# Side-chain swaps in a minibinder against Thermus methyltransferase H

The target is ribosomal RNA large subunit methyltransferase H from Thermus.

Target sequence: MRLRVVAVGRPRLPYARLGVEEYAGRIGRYAPLEILFVREPGGLLPKAEGYRKVVLDEGGSLFTTAELYRVFRGWEGERVAFLVGGAEGHPQAVRERADLLLALSPLTLQHELALLVLLEQLYRLLTLRAGHPYHRP

Starting minibinder: GSVFLFGGFTFNEDSMSERAREILYEAMVLLEIFEERDKELSPDDEDGPEDAKLYKAILRAMLEEAKKAQ

All structures and binding effects here are computed estimates that experiments would have to confirm.

## Mutant 1: F34N, E40Q

Entry note: the F34N, E40Q mutant is predicted to bind far less tightly than the running best, here the starting design. In the binder's first helix, F34 packs against target V117 and E120, while E40 hydrogen-bonds to target T65. Asparagine gives up an aromatic surface and glutamine a charge. The mutant has no reliable modelled pose, so either loss could matter. Neither swap is kept.

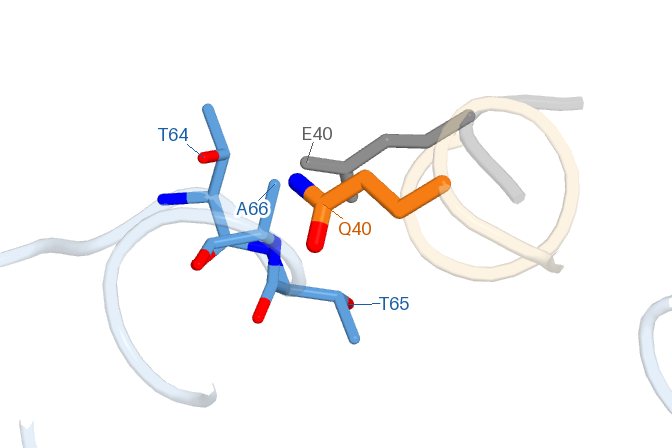
E40Q, with the mutant laid onto the earlier pose, shows the old side chain in gray, the new in orange and target T64, T65 and A66 in blue. The close-ups each come from a single predicted structure, whose polar contacts are dashed; the description keeps to bonds found in a majority of the models.

## Mutant 2: E40H, A61Y

Summary for E40H with A61Y: a large predicted setback. Histidine replaces the binder carboxylate that bonds to target T65. In the second helix, tyrosine replaces a small alanine lying against target Y15 and may crowd that ring. With the binder's placement uncertain, this remains a guess, and both swaps are dropped.

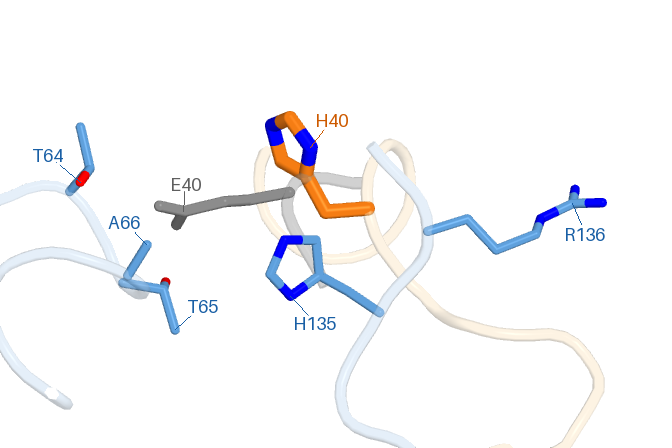
E40H is shown with target T64, T65, A66, H135 and R136.

## Mutant 3: I33N, F34V, E40D

After I33N, F34V and E40D, the binder is predicted to bind much more loosely. Binder I33 originally rests on target S105, L109 and V117, next to binder F34. The swaps thin this hydrophobic patch and shorten the acid that reaches target T65. No dependable pose emerges to separate these effects, and the starting design stays.

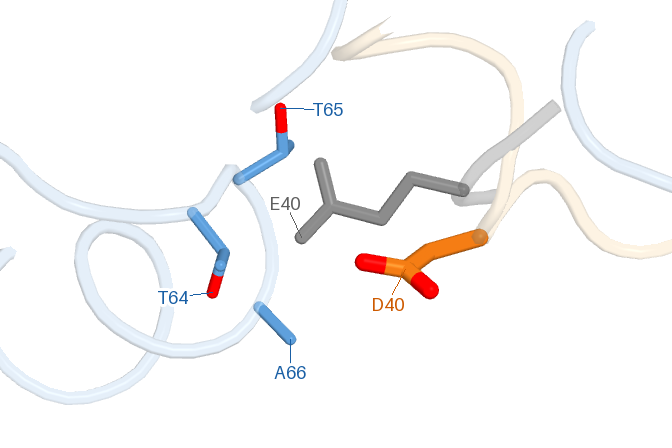
E40D is laid onto the earlier pose beside target T64, T65 and A66.

## Mutant 4: A61V, M62L

A61V and M62L in the binder, compared with the running best, produce far looser predicted binding. Both original residues touch target Y15 from the second helix. The replacements are still hydrophobic, but their branched shapes may fit the ring less well. The modelled complex is too uncertain to confirm that, and the pair is discarded.

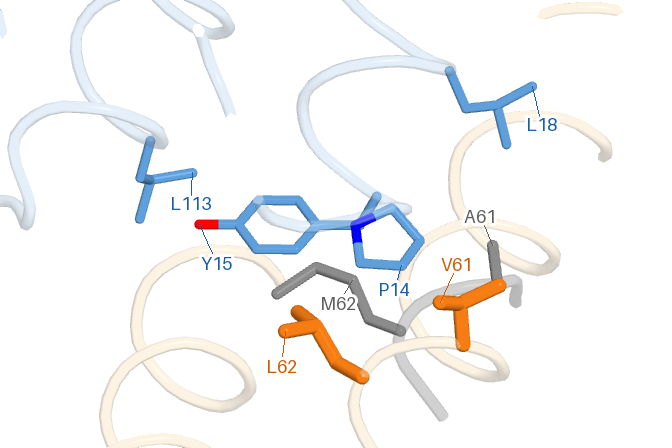
A61V and M62L are shown with target P14, Y15, L18 and L113.

## Mutant 5: F34L, A52R, I58Q

Predicted binding after F34L, A52R and I58Q is much worse than that of the running best. Binder I58 sits against target G19, Y23 and L116, a largely nonpolar surface that may suit glutamine poorly. Leucine removes the F34 ring from target V117, while binder A52 has no lasting contact to lose. The mutant finds no convincing pose and is set aside.

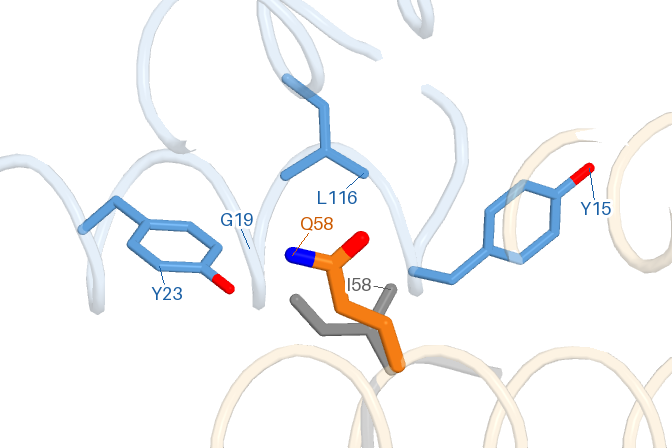
I58Q is laid onto the earlier pose among target Y15, G19, Y23 and L116.

## Mutant 6: E40S, L54H

Entry note: the E40S, L54H mutant is expected to bind far less tightly than the running best. Binder L54, in the second helix, nestles against target E22, Y23 and R26, where histidine would be more polar and rigid. Serine at binder position 40 may be too short to reach target T65. No trustworthy pose tests either idea, and neither swap carries forward.

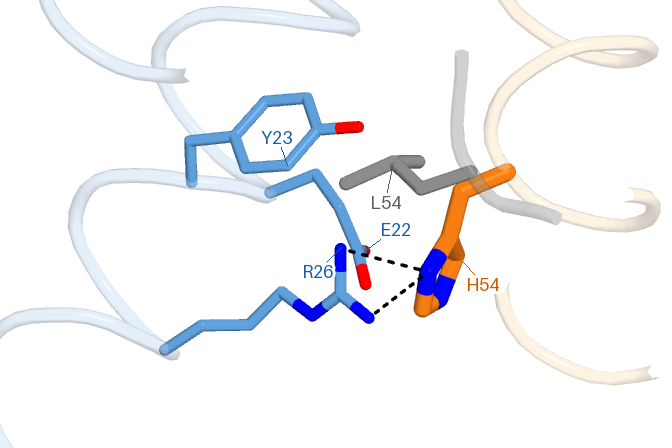
L54H is shown with target E22, Y23 and R26.

## Mutant 7: R19N, F34Y, D51L

Summary for R19N, F34Y and D51L: a major setback in predicted binding. Binder D51 forms a salt bridge with target R26, which leucine cannot do. F34Y adds a hydroxyl to the ring beside target V117 and E120, and binder R19 only grazes target L13 and Y15. Losing the bridge is a plausible cause, but the new pose is unresolved. The running best stands.

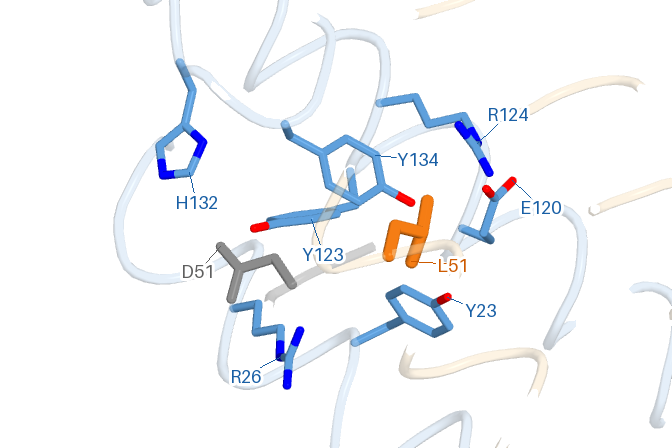
D51L is laid onto the earlier pose near target Y23, R26, Y123 and R124.

## Mutant 8: R19M, I23V

After R19M and I23V, the binder is expected to bind more loosely. In the first helix, M19 merely brushes target L13, and the shorter V23 loses isoleucine's contact with target Y15. Farther along, binder R37 and E40 lose hydrogen bonds to the backbone of target V117 and T65, respectively. Fresh packing on target Q110 and L113 apparently does not compensate. Both swaps are dropped.

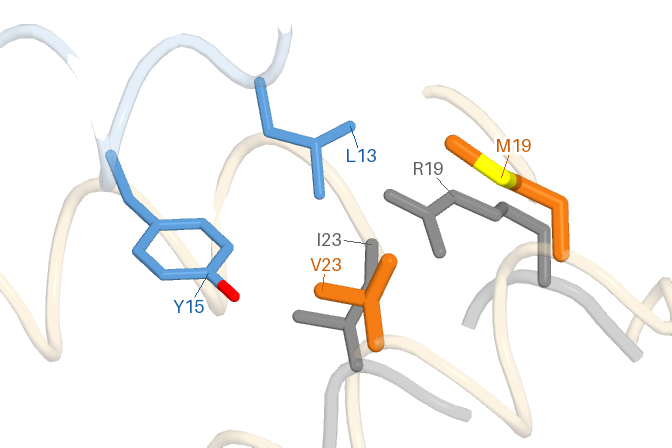
R19M and I23V are shown with target L13 and Y15.

## Mutant 9: I33Y, A66I

I33Y and A66I in the binder produce tighter predicted binding than the running best. Where I33 packs on target S105, L109 and V117, Y33 lies against V117 and E120 and hydrogen-bonds to E120, Q121 and R124. Tyrosine seems suited to this boundary between nonpolar and polar surface, offering both a ring and a hydroxyl.

Binder R37 trades its hydrogen bonds to target V117 and Q121 for bonding to Y23, and binder E40 gains a salt bridge with target R124. Binder position 66 makes no persistent contact before or after, so the contacts point to Y33, although it is not tested alone. This mutant becomes the running best.

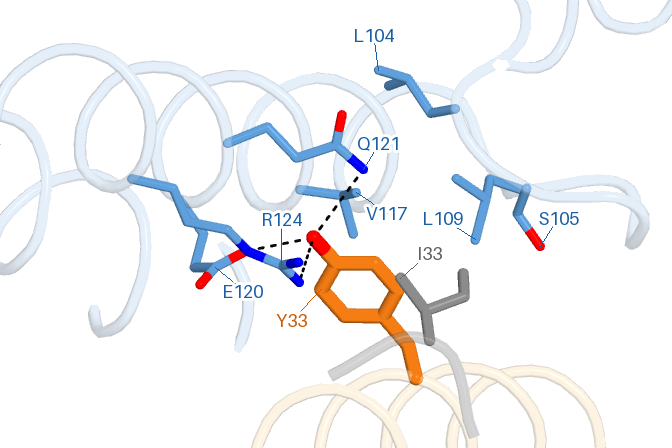
I33Y is shown with target S105, L109, V117, E120, Q121 and R124.

## Mutant 10: L41E, I58L

Binding after L41E and I58L is predicted to be far worse than that of the running best. In that design, binder loop residue L41 packs on target Y134, which E41 hardly reaches. Binder E40 also loses contact with target H135 and its backbone pairing with R136, and binder S42 leaves target P133. L58 actually packs more closely than I58 on target Y15 and L18, suggesting that the loosened loop is the larger problem. Neither swap is kept.

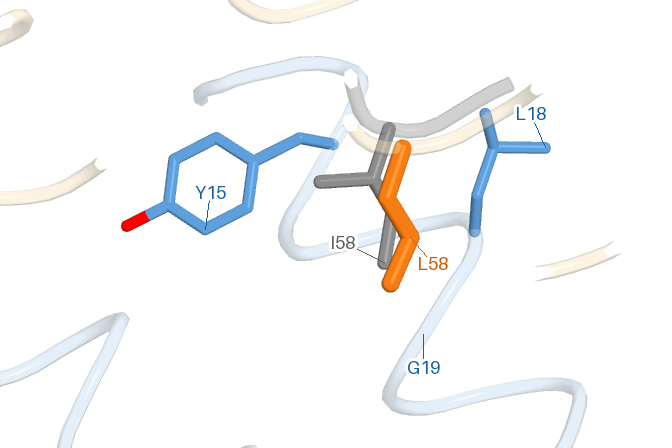
I58L is shown with target Y15, L18 and G19.

## Mutant 11: R37Q, M62F

Entry note: the R37Q, M62F mutant is predicted to bind much less tightly than the running best. From the first helix, binder R37 forms a salt bridge with target E120 and hydrogen-bonds to Y23 and Y134. Glutamine lacks both its charge and its reach. M62F enlarges the binder side chain facing target Y15. The pair yields no credible pose and is discarded.

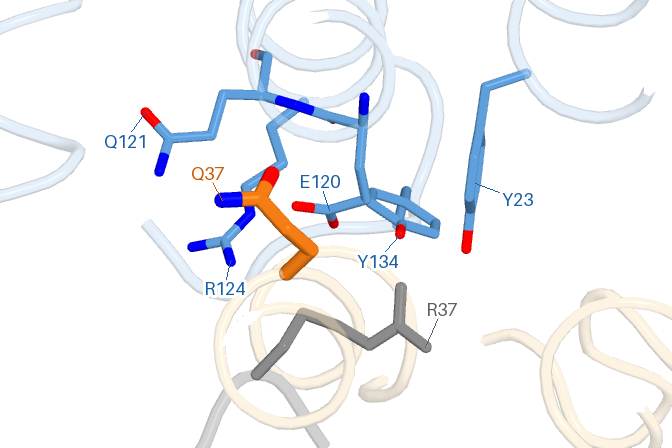
R37Q is laid onto the earlier pose among target Y23, E120, Q121, R124 and Y134.

## Mutant 12: A61T, M62F

Summary for A61T with M62F: a predicted improvement. Binder position 61 shifts its contact from target Y15 to P14, while F62 keeps methionine's contact with Y15, now ring against ring. Binder L30 also settles on target Y15, and binder V29 moves from target L107 to L113. Better enclosure of Y15 may outweigh a lost salt bridge between binder D47 and target R29.

Neither swap can take sole credit, but F62 is evidently tolerated here, which casts suspicion on R37Q in mutant 11. Both swaps enter the running best.

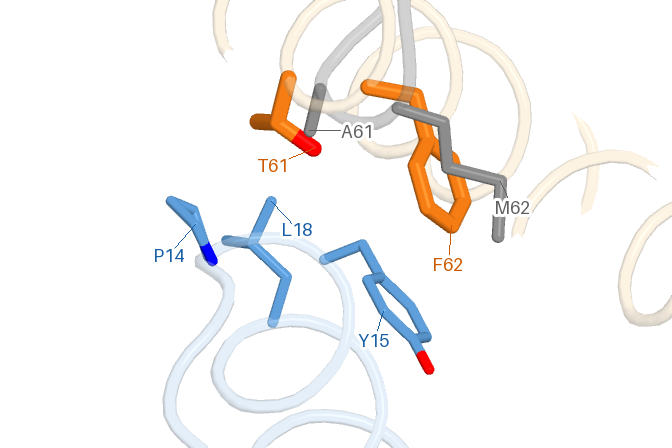
A61T and M62F are shown with target P14, Y15 and L18.

## Mutant 13: E26Q, S42D, D47Q

After E26Q, S42D and D47Q, the binder is predicted to bind more tightly. Binder E26 sits near the like charge of target E112. Neutral Q26 presumably relieves that repulsion while keeping the hydrogen bond to target Y15, and it now packs on that ring too. Binder T61 gains a hydrogen bond to the Y15 backbone.

In the binder's loop, D42 preserves serine's backbone pairing with target Y134. Binder Q47 only packs on target R26, giving up aspartate's salt bridge there and its hydrogen bond to target Y123. The individual contributions are unknown, and all three swaps carry forward.

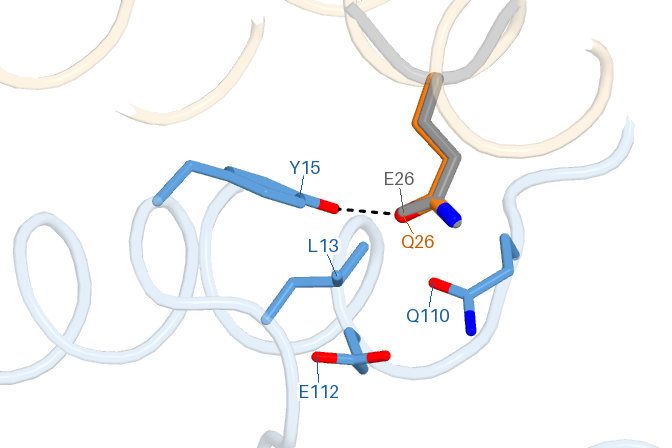
E26Q is shown with target L13, Y15, Q110 and E112.

## Mutant 14: R37Q, E65D

R37Q and E65D in the binder, set against the running best, produce much looser computed binding. Again the arginine linking target Y23, E120 and Y134 is removed, and again no reliable pose results. That repetition suggests R37 is an anchor, though shortening binder E65, which rests on target L13 and P14, may contribute. Both swaps are dropped.

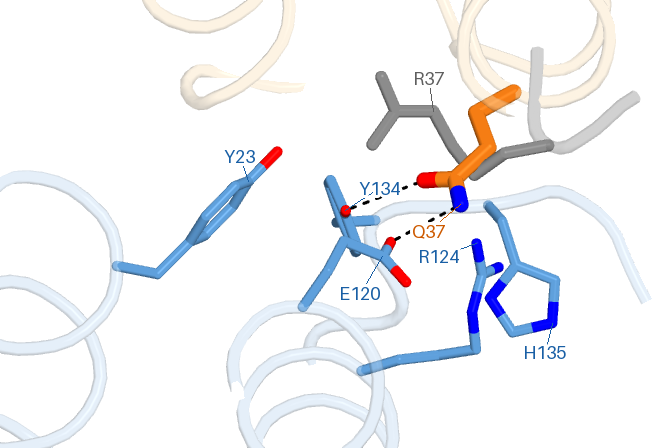
R37Q is shown with target Y23, E120, R124, Y134 and H135.

## Mutant 15: Y33F, A57R

Predicted binding after Y33F and A57R is far worse than that of the running best. Binder F33 still packs on target V117 and E120, but without the hydroxyl, the hydrogen bonds to E120, Q121 and R124 disappear. In the second helix, R57 packs on target L18, which alanine only skims, while binder I58 loses target Y15. The missing hydroxyl is a likely cost, although the bulky arginine could share responsibility. The running best is unchanged.

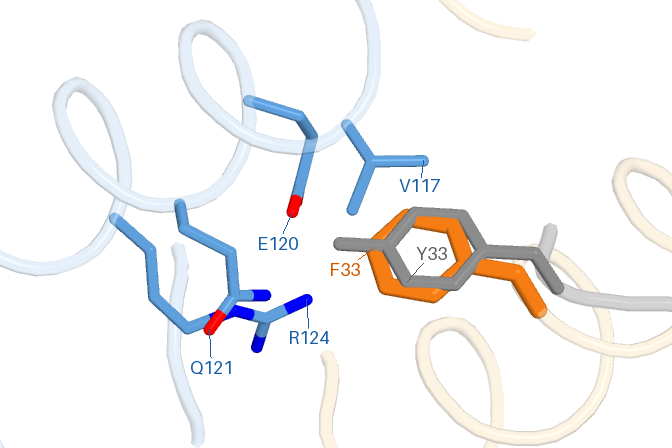
Y33F is shown with target V117, E120, Q121 and R124.

## Mutant 16: A57K, E65D

Entry note: the A57K, E65D mutant is expected to bind far less tightly than the running best. Binder K57 reaches target L18, and binder D65 keeps target P14, loses L13 and hydrogen-bonds to the Y15 backbone. Elsewhere, binder Y33 loses its bond to target R124, binder D42 loses its pairing with target Y134, and binder R37 approaches the like charge of R124. The local contacts do not explain so large a drop, but these distant changes suggest a shifted fit. Neither swap is kept.

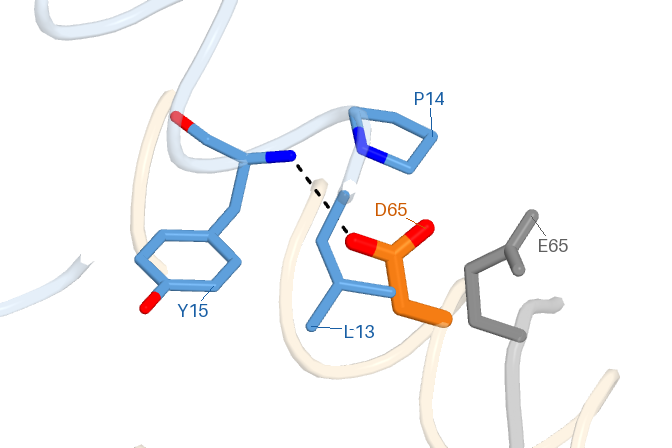
E65D is shown with target L13, P14 and Y15.

## The overall best design

Mutant 13 is the overall best, carrying E26Q, I33Y, S42D, D47Q, A61T, M62F and A66I. It has a confidently modelled interface and is predicted to bind far better than the starting design.

Final sequence: GSVFLFGGFTFNEDSMSERAREILYQAMVLLEYFEERDKELDPDDEQGPEDAKLYKAILRTFLEEIKKAQ

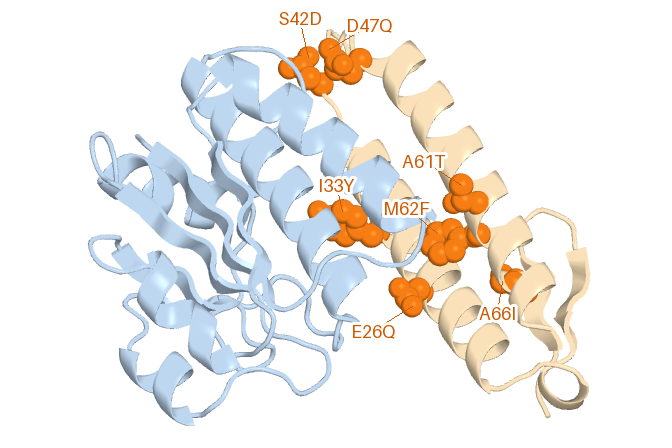
The final complex shows the target in pale blue, the binder in pale orange and the side chains that differ from the start as orange spheres.

## What this target wants from a binder

The predictions favor a polar network around target E120, supplied by binder Y33 and R37: a ring with a hydroxyl beside a long, positive side chain. Around target Y15, they favor hydrophobic packing from binder L30, I58 and F62, with neutral hydrogen-bonding partners at Q26 and T61. Binder residues 40 to 42 follow the target's P133 to R136 loop through backbone pairing and the packing of L41. Binder D51 supplies an acid for target R26, with L54 covering the neighboring helix surface.

The predictions disfavor removing the charge at binder position 37 or the hydroxyl at 33, placing an acid at 41 or near target E112, putting a long basic residue at 57, and shortening E65. Every mutant that replaces binder F34 or E40 also fares poorly. Because all swaps come in combinations, each of these preferences remains an inference.